# A nanobody against ribosomal protein uL23, one side chain at a time

The starting design was a 119-residue nanobody modelled against large ribosomal subunit protein uL23. Its CDR1 and CDR3 loops sat around the end of a target helix, CDR2 lay along a neighboring strand and hydrophobic patch, and the nanobody's sheet rested against a helix near the target's C-terminus. All structures and binding effects described here were predicted by computation, and none was measured.

Target sequence: MSHYDILQAPVISEKAYSAMERGVYSFWVSPKATKTEIKDAIQQAFGVRVIGISTMNVPGKRKRVGRFIGQRNDRKKAIVRLAEGQSIEALAGQA

Starting design: QLQLVESGGGLVQPGGSLRLSCEASGFTLKGYAIYWYRQAPGKQRELVAFILNPTMFDYADSVKGRFTISRDNAKNTVYLQMNSLRPEDTAIYYCVTRTVEDGENVEYWGKGTPVTVSS

A model of the two together, with the target as the first chain:
Amino acid sequence: MSHYDILQAPVISEKAYSAMERGVYSFWVSPKATKTEIKDAIQQAFGVRVIGISTMNVPGKRKRVGRFIGQRNDRKKAIVRLAEGQSIEALAGQA
Amino acid sequence: QLQLVESGGGLVQPGGSLRLSCEASGFTLKGYAIYWYRQAPGKQRELVAFILNPTMFDYADSVKGRFTISRDNAKNTVYLQMNSLRPEDTAIYYCVTRTVEDGENVEYWGKGTPVTVSS
């Protein structure tokens, strides 16, 4: 699987923003992606070193998105810890 | 060797538009996040926008709704469409990528393209 297709979106929440202060970043990823592929994709995409990774399946919820109400498919979340002193400024600086 | 070249800057009136380009050579942009930074005289550099792929991108609050970042992998180029420009958008705009080479974090910066927004 191409690294281009593995990372789909950052996880947006107050908890996710708070965790970034501790070097922890969360991403929505391809359900087919392995931990190794996700780690490699993040390191390539952002030029950082990943020292820890967890993945979890997140059940779909009903949610209003703009004018649409729908039931979402399950998603895969990756939670990564970066090496000390590293950050992904694009994600952390938006808070 | 990896090289990023910005273009498209210039002088424009408030409310006007410019389209900046960042063309990469020596590597393929696909799979790397590309960032636009800007730096006004006497100010620190600030992140303006970034893009990795069509679903993973974001903007600084100060430009959200006015700027659009996009990429064309076939042309190995990232664009920043700047609409509704304001005097505070005046800065040198830089295209940046970050990689890991031989276990070391490496940043590649373009030379910058100046943008001036004034009456």

Residues are numbered sequentially along each chain, without an antibody numbering scheme. In CDR2, Met56 reached into the patch formed by target Leu7, Ala9, Pro10, Phe27 and Phe46, while binder Asn53 and Thr55 hydrogen-bonded to nearby target backbone. Binder Ala33 made a backbone hydrogen bond with target Ala45, and binder Tyr35, Leu47 and Phe50 gathered around target Ala90.

Each step applied one or two substitutions to the best design so far, the incumbent, and was judged against it.

## The hydrophobic patch and the CDR3 flank

The first step was M56H, replacing the methionine that lay against target Leu7, Ala9, Pro10, Phe27 and Phe46. It was predicted to diminish binding greatly, and the starting design stayed. The variant could not be placed reliably on the target, so its contacts are unknown. Histidine is more polar and less flexible than methionine, which probably suited this greasy patch poorly.

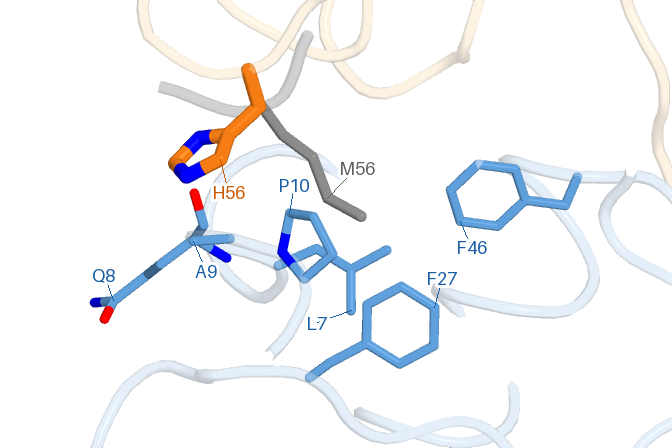
M56H beside target Leu7, Ala9, Pro10, Phe27 and Phe46, with the old side chain in gray, the new one in orange and target residues in blue. These views use one predicted model apiece and draw its polar contacts as dashes; the text follows the consensus of the predictions, so the two can differ.

Next came N105L in CDR3, where the asparagine only grazed target Gly47, Val48 and Gln86. This substitution was expected to enhance affinity, and the variant became the incumbent. Leu105 settled against target Val48, which binder Val100 stopped touching, and binder Asp58 picked up target Gln94. A nonpolar side chain likely covered the valine better than a loosely engaged amide had.

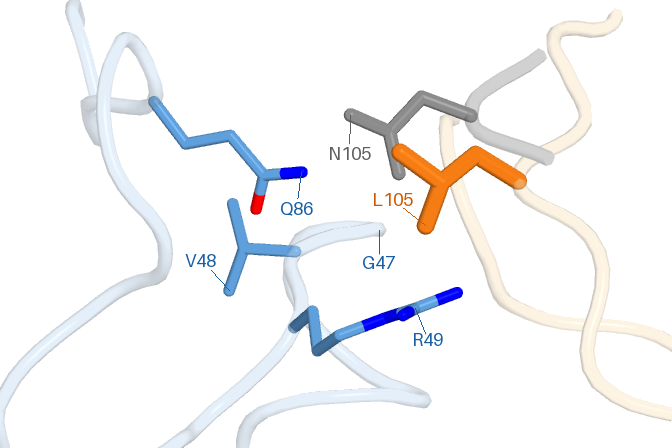
N105L with target Gly47, Val48, Arg49 and Gln86.

## CDR2 and the target's N-terminal stretch

N53F/V100T changed two loops at once. Binder Asn53 had leaned on target Tyr4 and hydrogen-bonded to the backbone of target Leu7, while binder Val100 touched target Gln43 and Gly47. The variant was expected to be a far weaker binder and was dropped. No dependable model of the complex emerged. Phenylalanine cannot make the asparagine's side-chain hydrogen bond, a plausible cost, though the threonine may also have contributed.

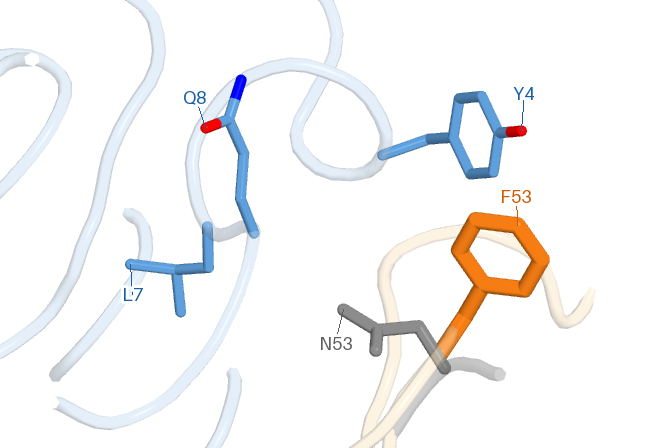
N53F with target Tyr4, Leu7 and Gln8.

N53Y then changed that asparagine alone, again at its contact with target Tyr4 and Leu7. It was predicted to destabilize the complex severely and was not kept. The binding pose was again uncertain, but a change at position 53 was evidently enough for a large predicted loss. A short amide probably fits against the target backbone in a way that a bulky ring cannot.

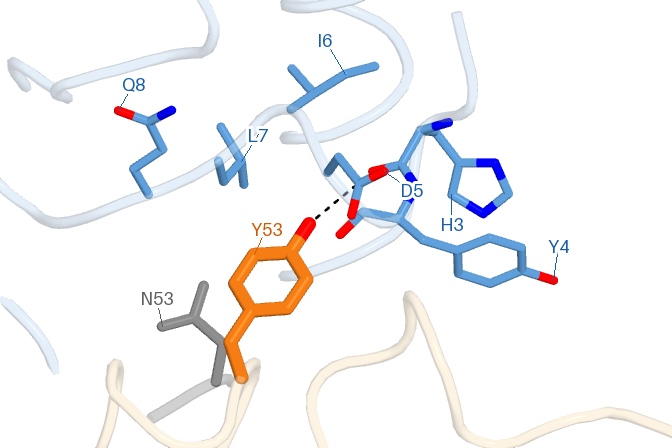
N53Y alongside the target segment from His3 to Gln8.

M56Y put an aromatic ring where the incumbent's methionine met target Ala9, Pro10, Phe27 and Phe46. The change was expected to reduce affinity, so methionine stayed. Tyr56 kept those partners and added target Leu7 and Gln8. Elsewhere, however, hydrogen bonds from the backbones of binder Gly31 and Arg98 to target Gln44 and Gly47 disappeared, as did the contact of binder Leu52 with target Phe46. The rigid ring may have fitted only by nudging the rest of the nanobody out of place.

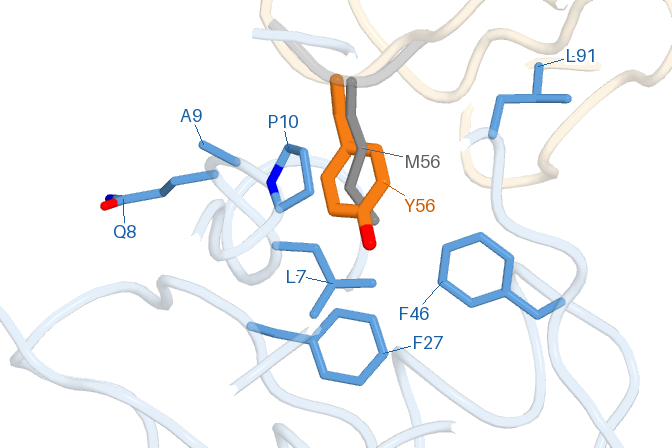
M56Y among target Leu7, Gln8, Ala9, Pro10, Phe27 and Phe46.

## CDR1 and the end of the central helix

K30I/E101R replaced a CDR1 lysine that rested on target Tyr4 and a CDR3 glutamate with no lasting target contact. The pair was predicted to boost binding, and both substitutions were carried forward. Ile30 still lay against Tyr4, Arg101 found no steady partner, and binder Gly31 gained a backbone-to-backbone hydrogen bond with target Ala45. A better-seated CDR1 or the altered charge could have been responsible, and neither substitution can take the credit alone.

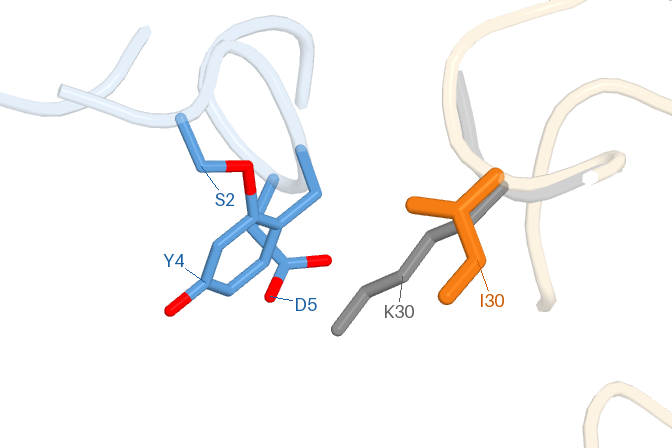
K30I near target Ser2, Tyr4 and Asp5.

In Y32R/T99V, both outgoing residues engaged target Gln44: the tyrosine lay against it and the threonine hydrogen-bonded to its backbone. The result was expected to be a weaker binder and was set aside. Arg32 still touched Gln44, but Val99 merely brushed target Gly47. Binder Arg98 lost its backbone bond to Gly47, and binder Val100 and Leu47 let go of target Gln43 and Glu89, although binder Ile30 and Asn53 gained hydrogen bonds. Valine resembles threonine without the hydroxyl, so a loosened CDR3 is a reasonable guess, with the arginine's share unresolved.

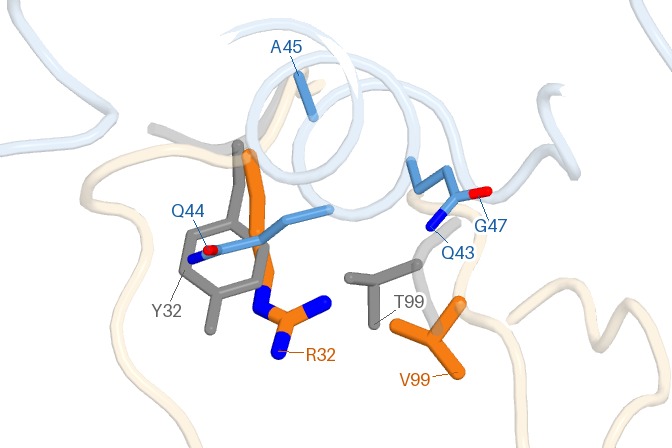
Y32R/T99V with target Gln43, Gln44, Ala45 and Gly47.

Y32K followed, exchanging the same tyrosine on target Gln44 while leaving binder Thr99 in place. It was predicted to stabilize the complex and entered the incumbent. Lys32 itself made only glancing contact with target Gln44 and Ala45, but Thr99 gained a hydrogen bond to the Gln44 side chain, and binder Met56 gained contact with target Phe46. The benefit seems to have been indirect, perhaps because removing the ring gave the glutamine room to meet CDR3.

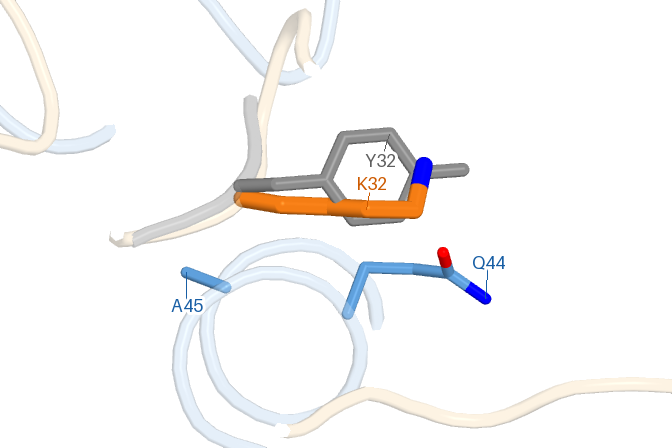
Y32K next to target Gln44 and Ala45.

## The surfaces around target Ala90 and Tyr4

F50R altered the binder phenylalanine that covered target Ala90. This step was predicted to diminish binding, and the incumbent held. Arg50 hydrogen-bonded to the backbone of target Glu89, and binder Leu47 and Asp58 reached target Leu91. However, binder Tyr35 and Leu47 both left Ala90, and binder Met56 left target Phe46. The new polar contact apparently did not repay the disruption of a nonpolar cluster.

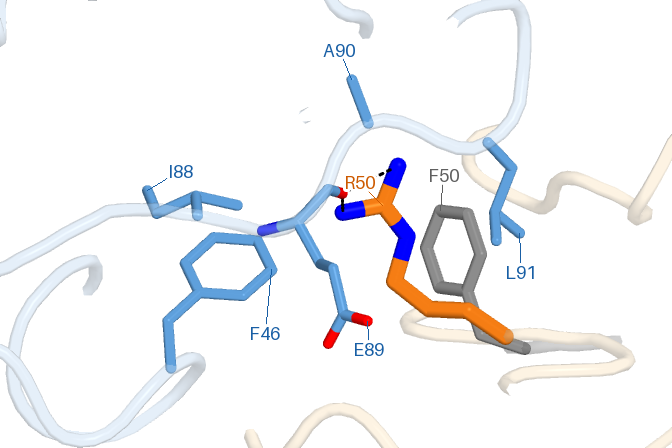
F50R with target Phe46, Glu89, Ala90 and Leu91.

G31Q/F50S changed that phenylalanine on target Ala90 together with the glycine whose backbone bonded to target Ala45. The combination was expected to reduce affinity sharply and was discarded. Gln31 lay against target Tyr4 and bonded to its backbone in place of the Ala45 link. Ser50 bonded to the backbone of Ala90, while binder Leu47 lost Ala90 and binder Met56 lost target Phe46. A polar residue at 50 may again have undermined the packing, though the change in CDR1 could have mattered as much.

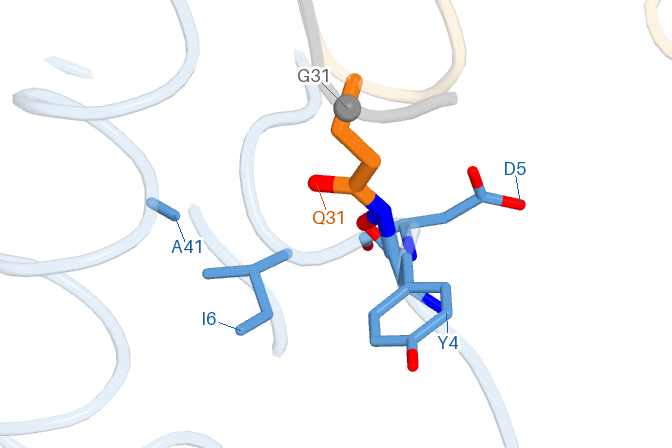
G31Q near target Tyr4, Asp5, Ile6 and Ala41.

N53Y was then tried on the updated incumbent, whose asparagine still bonded to the backbone of target Leu7. This variant was expected to be a weaker binder, and asparagine remained. Here a pose was available: Tyr53 touched target Tyr4 and Leu7 and bonded to the backbone of target His3. Meanwhile binder Leu52 lost Leu7, and binder Met56 gained Leu7 but lost target Phe27 and Phe46. The ring may have levered CDR2 partly off the hydrophobic patch.

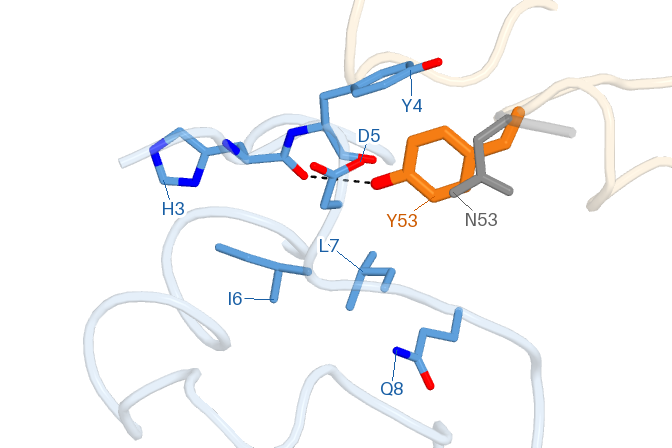
N53Y with target His3, Tyr4, Leu7 and their neighbors.

G31Y added a large side chain to the binder glycine that paired with the backbone of target Ala45. It was predicted to destabilize the complex markedly and was rejected. Tyr31 kept that bond and touched target His3, Tyr4 and Gln44, and binder Val100 gained target Gly47 and Val48. Yet binder Arg98 and Thr99 lost their hydrogen bonds to Gly47 and Gln44. Both variants with a side chain at 31 gave up hydrogen bonds around this helix end, suggesting that glycine lets the loops sit closely there.

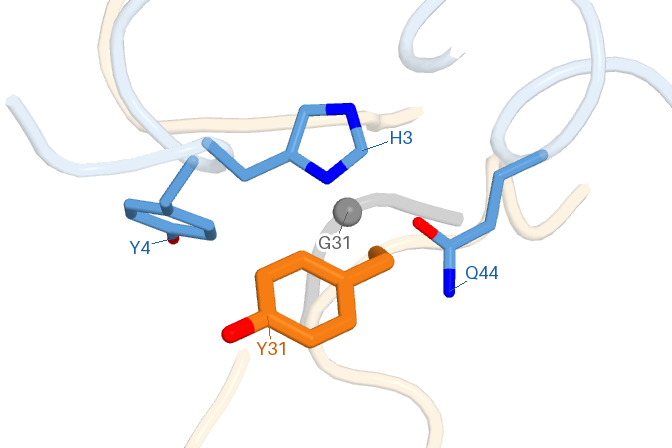
G31Y beside target His3, Tyr4 and Gln44.

## Around target Phe46 and Gly47

R98K exchanged one positive side chain for another at a CDR3 position bonded, backbone to backbone, with target Gly47. Predicted binding was essentially unchanged, and the incumbent kept its arginine. Lys98 made the same bond, which probably explains the tolerance, since this contact did not involve the side chain.

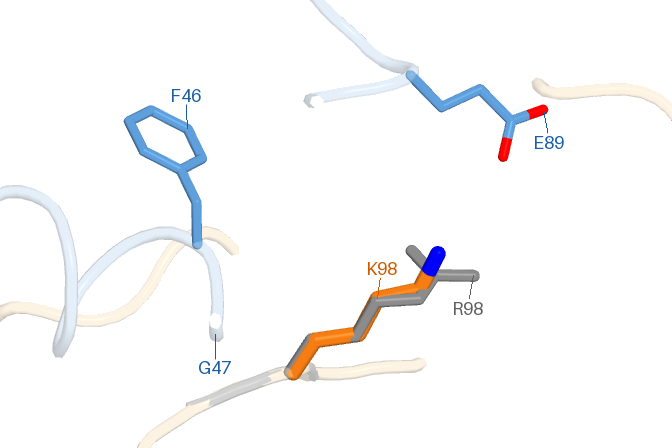
R98K with target Phe46, Gly47 and Glu89.

Y35R/L52I replaced a tyrosine that touched target Ala90 and a leucine that bridged target Leu7 and Ala45. Together they were predicted to diminish binding drastically, and neither was kept. No trustworthy pose was obtained, so contacts cannot explain the result. A charge in the cluster around Ala90, or isoleucine's branching close to the backbone, might each have spoiled the fit.

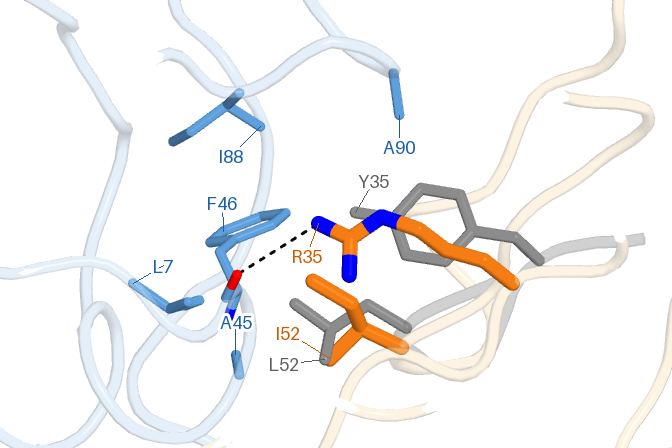
Y35R/L52I with target Leu7, Ala45, Phe46, Ile88 and Ala90.

M56L/L105D involved two nonpolar contacts: binder Met56 with target Ala9, Pro10, Phe27, Phe46 and Leu91, and binder Leu105 with target Gly47, Val48 and Arg49. The pair was expected to reduce affinity and was left behind. Leu56 touched target Leu7, Ala9, Pro10 and Phe27 but missed Phe46 and Leu91. Asp105 formed a salt bridge with Arg49 and a hydrogen bond to target Gln86, while giving up Gly47 and Val48. Lost nonpolar contact at either site may have outweighed the polar gains.

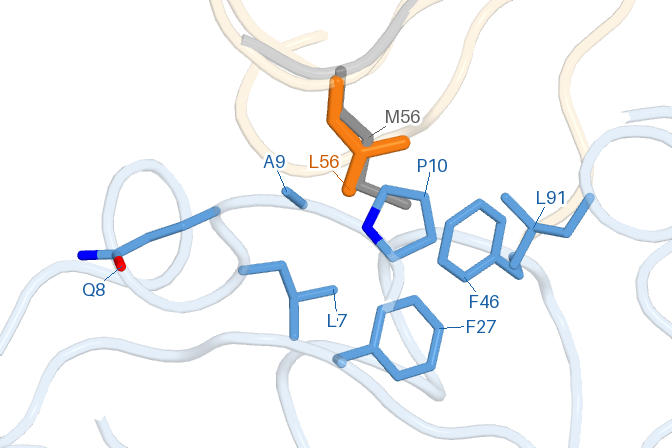
M56L among target Leu7, Ala9, Pro10, Phe27, Phe46 and Leu91.

## The loop tips near target Tyr4 and Gln43

N53M/V100S changed the asparagine bonded to the backbone of target Leu7, along with the valine that touched target Gln43 and bonded through its own backbone to target Gln44. The variant was expected to be a much weaker binder, leaving the incumbent in place. Met53 rested on target Tyr4 and Ser100 on Gln43, without either hydrogen bond. Binder Gly31 also lost its bond to target Ala45, and binder Tyr35 and Tyr37 lost packing against target Ala90 and Glu89. Such scattered losses suggest that the nanobody shifted, though the cause cannot be assigned to one substitution.

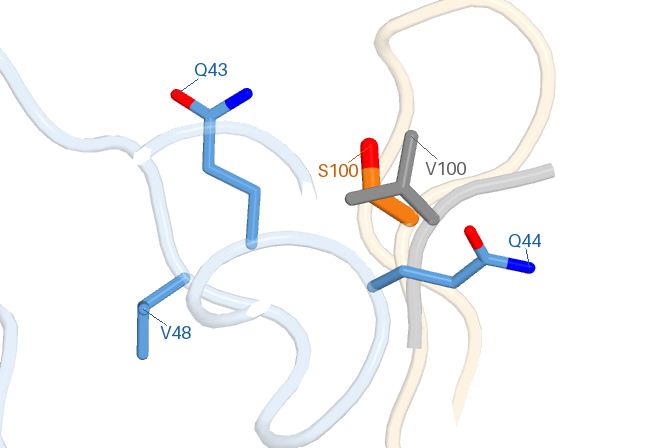
V100S near target Gln43, Gln44 and Val48.

I30N put a small polar residue where the binder's isoleucine lay against target Tyr4. It was expected to leave affinity about the same, and isoleucine was retained. Asn30 had no persistent target contact, so touching Tyr4 from this position appeared to be worth little. The earlier predicted gain from K30I/E101R may therefore have owed more to removing the lysine or to changing position 101.

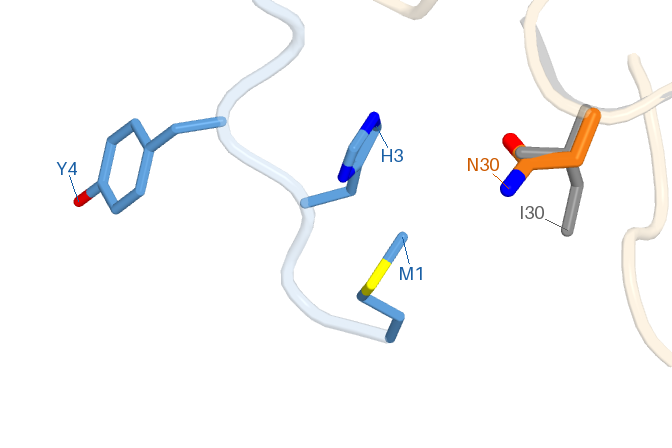
I30N with target Met1, His3 and Tyr4.

## The interface as a whole

The best design in the series carried K30I/Y32K/E101R/N105L. It was expected to be a far stronger binder than the starting design, and its interface was modelled with moderate confidence.

Final design: QLQLVESGGGLVQPGGSLRLSCEASGFTLIGKAIYWYRQAPGKQRELVAFILNPTMFDYADSVKGRFTISRDNAKNTVYLQMNSLRPEDTAIYYCVTRTVRDGELVEYWGKGTPVTVSS

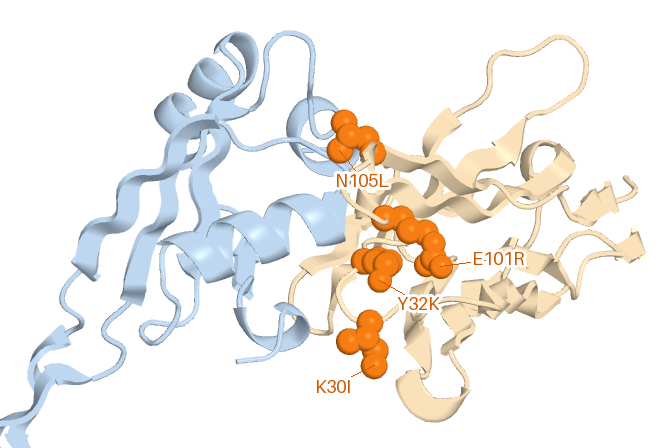
The whole final complex, with the target in pale blue, the binder in pale orange and the side chains that differ from the start as orange spheres.

The predictions favored nonpolar binder side chains at three sites. Flexible Met56 suited the patch around target Phe27 and Phe46, with Leu52 alongside. Binder Phe50, Tyr35 and Leu47 covered target Ala90, and a leucine at 105 suited target Val48.

Between those sites, they favored compact residues and hydrogen bonds to target backbone: binder Asn53 to Leu7, Gly31 to Ala45 and Thr99 to Gln44, although the threonine was never changed alone. At binder position 32, lysine was preferred to tyrosine despite making little contact. Position 30 accepted isoleucine or asparagine, and position 98 accepted arginine or lysine.

The predictions argued against bulky side chains at binder positions 31 and 53, rings at 56 and polar replacements at 50. Several such variants made new local contacts while losing established ones elsewhere, so the favored side chains were those that let the rest of the interface stay seated.